Antibody mutations against a bacterial phosphatase

The target is a bacterial protein-tyrosine-phosphatase.

Target sequence: MKKILFVCHGNICRSAMAEFIMKDLVKKEGMEDQFYIESAATSTEEIGNDIYPPAKQKLREKGVPFTRHYARQVTKKDYKLFDVILLMDANNQRNIKHIIPNNPDHKIHLLLDGKNIADPWYTDDFETAYQDILKGCQTWLDRLVWEK

Starting antibody Fv, numbered sequentially along each chain: VH: QVQLQQSDAELVKPGASVKISCKASGYTFSGYYIHWAKQKPEQGLEWIGYIALFRDKIKYNEKFKGKATLTADKSSSTAYMQLNSLTSEDSAVYFCKRNGKGHWGQGTTLTVSS VL: DIQMTQSPASLSVSVGETVTITCRASENIFNELAWYQQKQGKSPQLLVYAADNLMDGVPSRFSGSGSGTQYSLKINSLQSEDFGSYYCQHLSRYPYTFGGGTRLEIK

The two are predicted to dock like this:
């Protein structure tokens, strides 16, 4: 069982999209029972809230199923629970340190190596966010299937 | 294509109330936040609050609780802000704004004068 | 409430000069800071979000930086269209307060 946590600022756009995109990918590969996938926020402003409607619309357009989501903040216990914690941008990297100050097991990474996934809350560009998230999810699924 | 059209300038007396409208077009109104801001020349911008139409949630800056009331009519794609018990300190330009790239209303000037 | 202190309040400069505008927050805002440009009689326009992310269509002569409580907007080689007012706003926690603004005028 591989346990994946996606993290962004609010957990209503990028990390929520990533959660459901990855769930869809593992289901299509017949590996649904081998993965535990959640998402969380670095902030508290959206706690309890569902996926942002434009993000839902993008997921529907791409045929990605999703369920009622409850935004939550990342916790220190998440570091122990999850095998991999995948962040959307450099600001997430900076801010997660206020909750999880150390990364001794090298679990915390950017979803897309060397690149920020732009925040569609500001850019209004859910297509680019979707494509970047999908690319990152595909890369990480390949990595996690291969142990070495 | 996204447009936010605000109601015309208002000249009102102290103690009155005013209701500023913000009519949206070019997008799905109920899927976004509408924020409101106040601008005075010497004091700059102040955030008043938002209404999140897709979850029927309203947040106020504590400074504006009791002063401002945010509502919306989804059938007409219009957000409203009512300002009560007006004083000269309420004289300002008021903006509505949708989340995302550069989508502000044009502003509504309110003048409170005896 | 988080207090945002913006400086300078006004600045007189020439085309081609480099300008730095600063915002200081009363507590850590975790890089949740936006910069806006406002032309006379117009609505504000978002330039930078999350301290250092430049919006599409904003010229590369603009850049944002900072962390913790101190943030800056830098404009290299000012152009005539850059004159106007600039505001910072934090979006770290409720309420989302603005800095006092900087009026950038042609010398």
């Amino acid at each position: 069982m591989k346990k994946i946590l996606f993290v962004c600022h609010g957990n209503i756009c990028r990390s929520a999209m990533a959660e459901f995109i990855m769930k869809d990918l593992v289901k299509k590969e017949g590996m649904e029972d081998q993965f535990y996938i959640e998402s969380a926020a670095t902030s508290t402003e959206e706690i309890g809230n569902d996926i942002y409607p434009p993000a839902k619309q993008k997921l529907r357009e791409k045929g990605v199923p999703f369920t009622r989501h409850y935004a939550r903040q990342v916790t220190k216990k998440d570091y122990k629970l999850f095998d991999v914690i995948l962040l959307m941008d450099a600001n997430n990297q900076r801010n997660i340190k206020h909750i999880i100050p150390n990364n001794p097991d090298h679990k915390i990474h950017l979803l897309l190596d060397g690149k920020n996934i732009a925040d569609p809350w500001y850019t209004d560009d859910f297509e680019t966010a979707y494509q970047d998230i999908l690319k990152g999810c595909q890369t990480w699924l390949d990595r996690l299937v291969w142990e070495k | 294509q996204v447009q936010l059209q605000q109601s015309d300038a208002e000249l009102v007396k102290p103690g009155a109330s005013v209701k500023i409208s913000c009519k949206a077009s070019g997008y799905t109104f109920s899927g976004y936040y509408i924020h409101w801001a106040k601008q005075k020349p010497e004091q700059g911008l102040e955030w008043i609050g938002y209404i999140a139409l897709f979850r029927d949630k309203i947040k106020y800056n504590e400074k504006f609780k009791g002063k401002a009331t945010l509502t919306a009519d989804k059938s007409s794609s219009t957000a409203y802000m009512q300002l009560n018990s007006l004083t000269s300190e309420d004289s300002a330009v008021y903006f509505c704004k949708r989340n995302g790239k550069g989508h502000w209303g044009q502003g509504t000037t309110l003048t409170v004068s005896s | 409430d988080i207090q945002m202190t913006q400086s300078p309040a006004s600045l007189s400069v020439s085309v081609g000069e480099t300008v730095t505008i600063t915002c200081r927050a009363s507590e850590n805002i975790f890089n949740e800071l936006a910069w806006y440009q406002q032309k006379q009689g117009k609505s504000p326009q978002l330039l930078v979000y999350a301290a250092d992310n430049l919006m599409d269509g904003v010229p590369s002569r603009f850049s944002g930086s900072g962390s913790g409580t101190q943030y800056s907007l830098k404009i290299n080689s000012l152009q005539s269209e850059d004159f106007g007012s600039y505001y910072c706003q934090h979006l770290s926690r409720y309420p989302y307060t603005f800095g006092g603004g900087t009026r950038l005028e042609i010398k």

Every structure and binding effect described here is computed, not measured.

Problem: What does glycine in place of VH's partner-chain residue VL Tyr49 do?

Solution: Predicted affinity decreases sharply. This framework tyrosine lies against target Asp119, Tyr122 and Thr123 and hydrogen-bonds to the Asp119 backbone. Glycine has no side chain to fill that space, which may explain why no reliable complex emerges. Tyrosine stays.

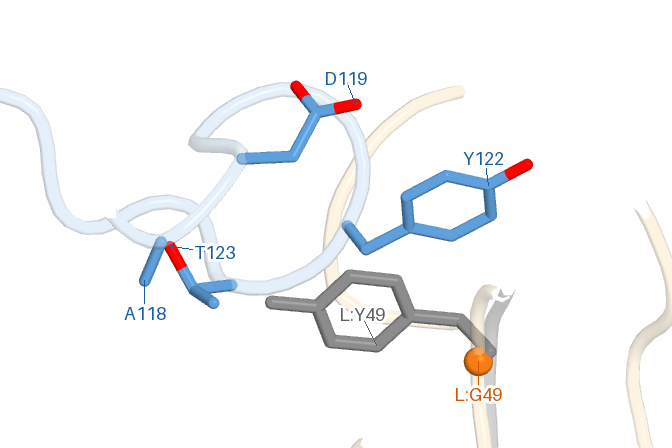
Glycine (orange) in place of VL Tyr49 (gray), overlaid on the earlier pose, with target Asp119, Tyr122 and Thr123 (blue). These views use one predicted model apiece and draw its polar contacts as dashes; the text follows the consensus of the predictions, so the two can differ.

Problem: How does threonine in place of VH Arg55 fare?

Solution: It is predicted to be harmless. The CDR-H2 arginine forms a salt bridge with target Glu46, touches Asn49 and hydrogen-bonds to the Asp50 backbone. Threonine only grazes Asn49, so these interactions seem dispensable. Without a gain, the parent sequence stands.

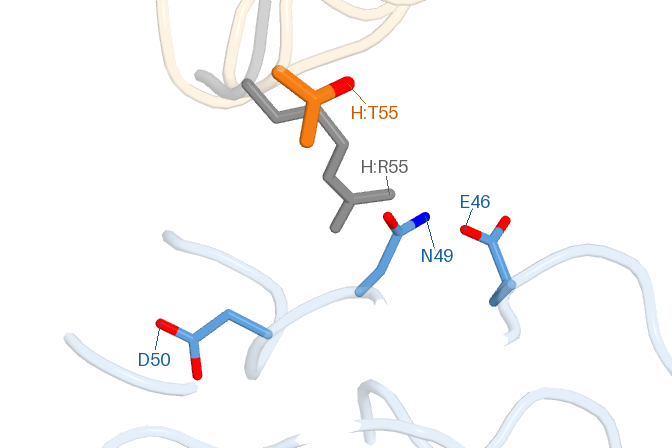
Threonine in place of VH Arg55, with target Glu46, Asn49 and Asp50.

Problem: What follows from leucine in place of VH Phe54?

Solution: The mutation is predicted to be very harmful and is dropped. The CDR-H2 phenylalanine rests on target Tyr52 and Pro53, whereas leucine yields no dependable pose. A flat aromatic face probably suits those rings better than a branched chain.

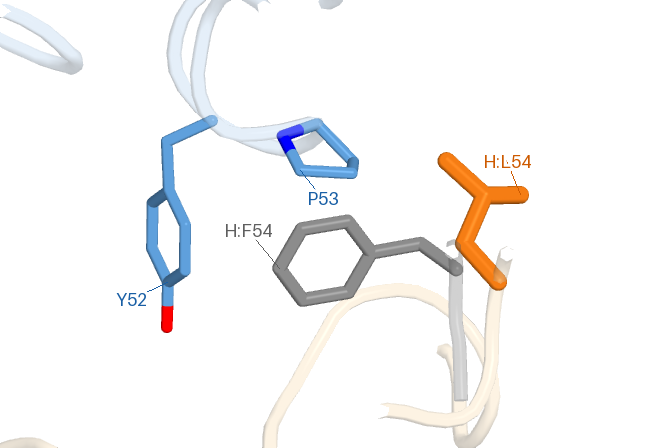
Leucine in place of VH Phe54, with target Tyr52 and Pro53.

Problem: What about asparagine in place of VH Gly100?

Solution: Predicted affinity decreases, so glycine stays. Its backbone hydrogen bond with target Trp121 gives way to a faint touch on Tyr122. VH Lys101 and VL Tyr49 also lose bonds to the target backbone, and VL Met55 leaves target Tyr122. An added side chain may push CDR-H3 out of register.

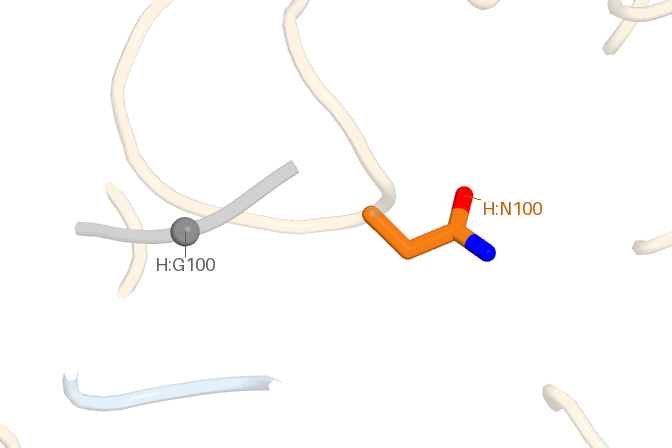
Asparagine in place of VH Gly100, with the old binder overlaid on the new pose.

Problem: How does a trial with tryptophan in place of VH Tyr33 and tyrosine in place of VL Arg93 turn out?

Solution: Predicted affinity decreases greatly, and both are discarded. In CDR-H1, Tyr33 hydrogen-bonds to target Glu46 and nestles against Tyr52 and Trp121, while CDR-L3 Arg93 merely brushes target Glu45. Tryptophan may be too bulky, but with paired mutations and no trustworthy pose, the cause remains open.

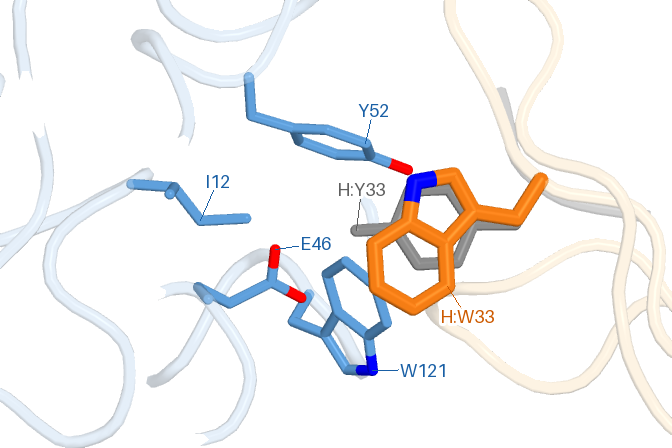
Tryptophan in place of VH Tyr33, overlaid on the earlier pose, with target Glu46, Tyr52 and Trp121.

Problem: What happens with aspartate in place of VH Arg55?

Solution: Predicted affinity hardly changes, and arginine is retained. Aspartate makes no lasting contact, VH Tyr33 loses its bond to target Glu46, and VH Phe54 leaves target Tyr52. The contacts do not explain this tolerance, but positive charge appears unnecessary here.

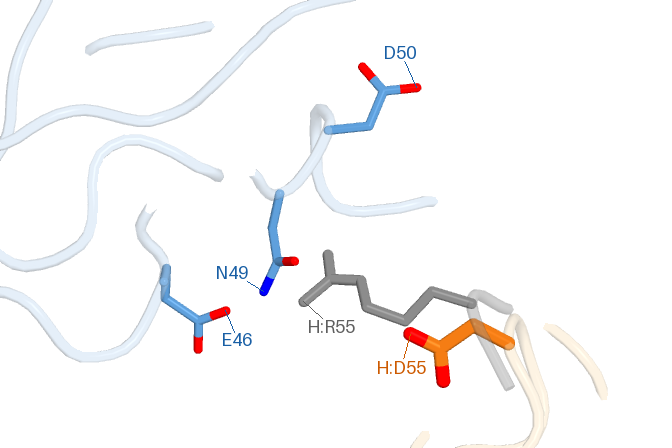
Aspartate in place of VH Arg55, with target Glu46, Asn49 and Asp50.

Problem: What comes of tyrosines in place of VL Asn31 and VL Ser92?

Solution: The pair is predicted to be harmless, but is not adopted. In CDR-L1, Tyr31 keeps asparagine's contact with target Arg94 and adds Asn91 and Asn95. CDR-L3 position 92 still only skims target Glu45. Covering more surface need not raise predicted affinity.

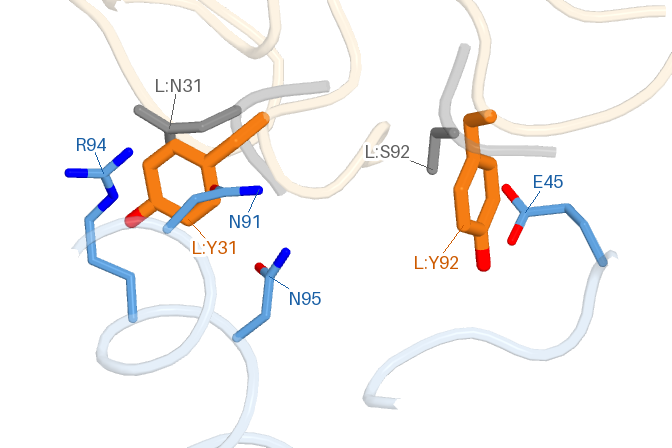
Tyrosines in place of VL Asn31 and VL Ser92, with target Glu45, Asn91, Arg94 and Asn95.

Problem: What is the effect of tyrosine in place of VH Arg55 together with methionine in place of VL Glu32?

Solution: Predicted affinity increases greatly, and this becomes the parent sequence. VH Tyr55 gives up the salt bridge but lies along target Asn49 and Asp50, keeping the backbone bond. In CDR-L1, Met32 still touches target His9, without glutamate's hydrogen bonds to His9 and Asn91. Neutral side chains may cost less to bury, though neither mutation can be credited alone.

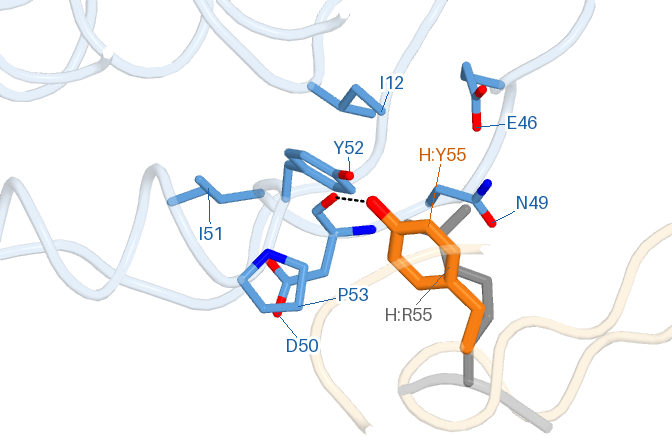
Tyrosine in place of VH Arg55, with target Glu46, Asn49, Asp50 and Tyr52.

Problem: How does threonine in place of VH Asn99 compare?

Solution: It is predicted to be helpful and joins the parent sequence. Either residue at this CDR-H3 position hydrogen-bonds to target Tyr52 and touches Trp121. Elsewhere, VL Asn31 regains target Arg94 and VL Tyr49 regains target Asp119, contacts lost in the preceding trial. Threonine's branching may steady the loop.

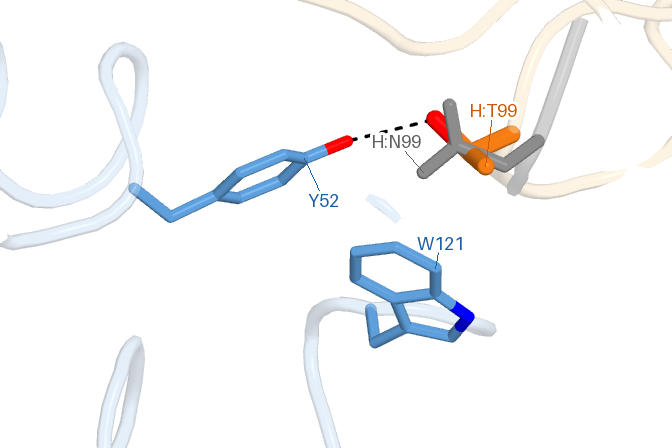
Threonine in place of VH Asn99, with target Tyr52 and Trp121.

Problem: What does histidine in place of VH Tyr33 do?

Solution: Predicted affinity decreases, and tyrosine remains. Histidine still meets target Trp121 but loses the Glu46 hydrogen bond and the Tyr52 contact. Its smaller ring probably cannot span these partners.

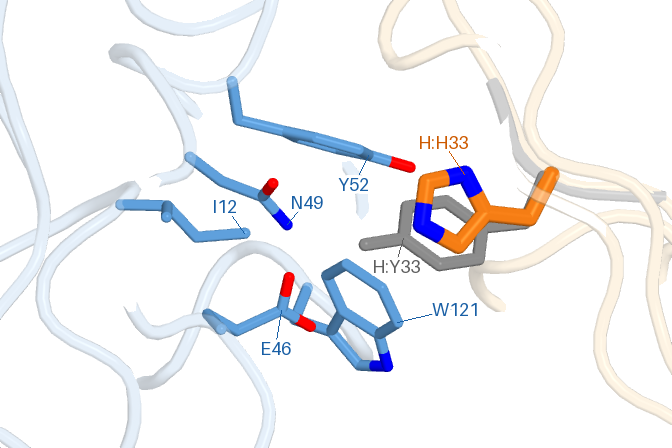
Histidine in place of VH Tyr33, with target Glu46, Tyr52 and Trp121.

Problem: And histidine in place of VL Ala50?

Solution: Predicted affinity is about the same, so alanine stays. This CDR-L2 alanine scarcely reaches target Asn91. Histidine contacts target Tyr122 and hydrogen-bonds to Asp119, but VL Tyr49 loses its own hold on that aspartate. Gain and loss may cancel.

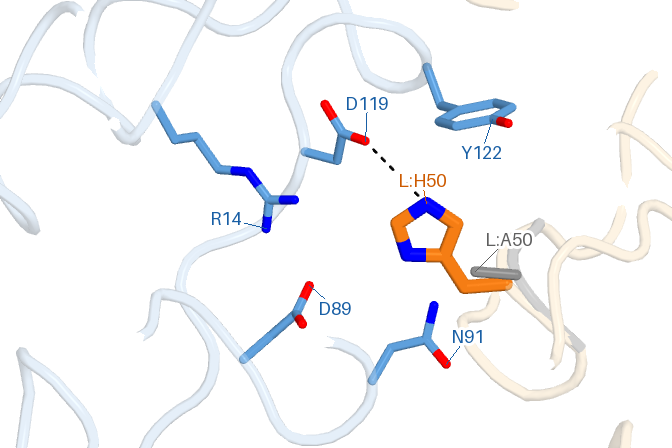
Histidine in place of VL Ala50, with target Asn91, Asp119 and Tyr122.

Problem: How does lysine in place of VH Gly31 fare?

Solution: It is predicted to be harmful and is set aside. The CDR-H1 glycine lightly touches target Tyr52, Pro53 and Pro54. Lysine leans on Pro53 but brings its positive charge near target Arg60, suggesting repulsion.

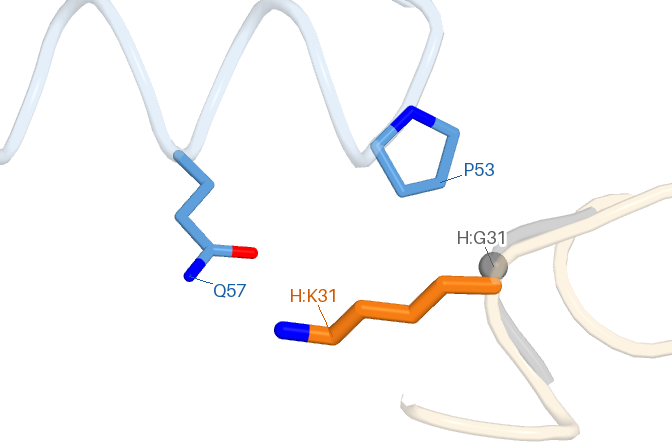
Lysine in place of VH Gly31, with target Pro53 and Gln57.

Problem: What results from histidine in place of VH Lys101?

Solution: Predicted affinity decreases, and lysine is kept. In CDR-H3, its backbone bonds to target Asp124 and the Tyr122 backbone. Histidine instead bonds to the target Thr123 backbone and touches Asp124. VH Tyr32 gains a bond to target Asp124, but VH His103 loses one, and VL Tyr49 releases target Asp119. The original backbone pairing seems to fit better.

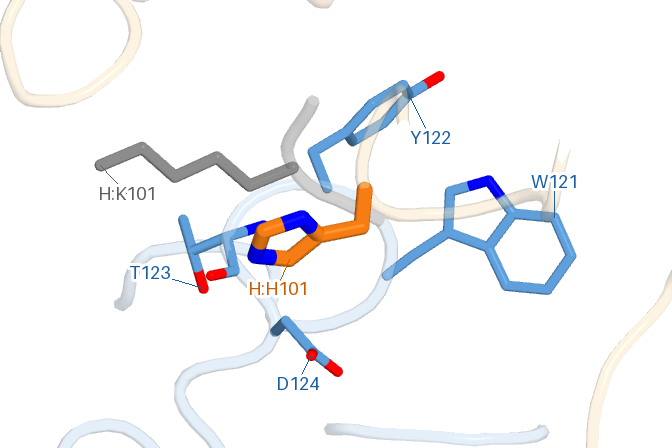
Histidine in place of VH Lys101, with target Tyr122, Thr123 and Asp124.

Problem: What happens with arginine in place of VH Tyr55 and lysine in place of VL Met32?

Solution: The pair is predicted to be harmful and is not kept. VH Arg55 restores the salt bridge to target Glu46, and VL Lys32 adds one to target Glu45 while still touching His9. However, tyrosine's contacts with target Tyr52 disappear, as does the bond from VH Lys57 to target Asn49. The salt bridges may not repay the lost packing and the cost of shedding water, though each mutation's share is unknown.

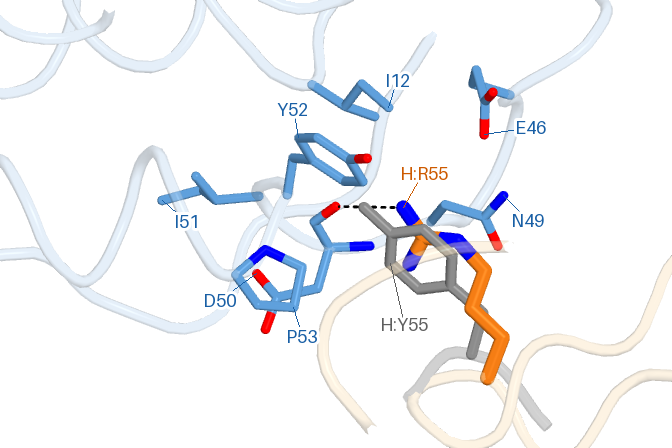
Arginine in place of VH Tyr55, with target Glu46, Asn49, Asp50 and Tyr52.

The best design carries VH Tyr55, VH Thr99 and VL Met32, and its predicted affinity is far above that of the start.

Final sequence: VH: QVQLQQSDAELVKPGASVKISCKASGYTFSGYYIHWAKQKPEQGLEWIGYIALFYDKIKYNEKFKGKATLTADKSSSTAYMQLNSLTSEDSAVYFCKRTGKGHWGQGTTLTVSS VL: DIQMTQSPASLSVSVGETVTITCRASENIFNMLAWYQQKQGKSPQLLVYAADNLMDGVPSRFSGSGSGTQYSLKINSLQSEDFGSYYCQHLSRYPYTFGGGTRLEIK

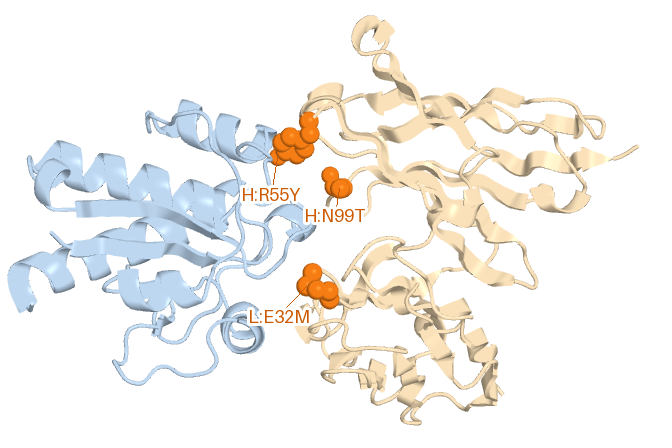
The final complex, with the target pale blue, the binder pale orange and the changed side chains as orange spheres.

The predictions favor a binder that holds two stretches of this target. Around target Glu46 to Pro54, they favor tyrosine at VH 33, phenylalanine at VH 54 and a compact hydrogen-bonding threonine at VH 99. Along target Asp119 to Asp124, they favor tyrosine at VL 49 and backbone pairing through VH Gly100 and Lys101. VH Tyr55 and VL Met32, as a neutral pair, do better than the charged combinations tried.

The same predictions argue against shrinking those aromatic anchors, adding bulk at VH 100 or placing positive charge at VH 31, and they do not reliably reward extra contacts or salt bridges.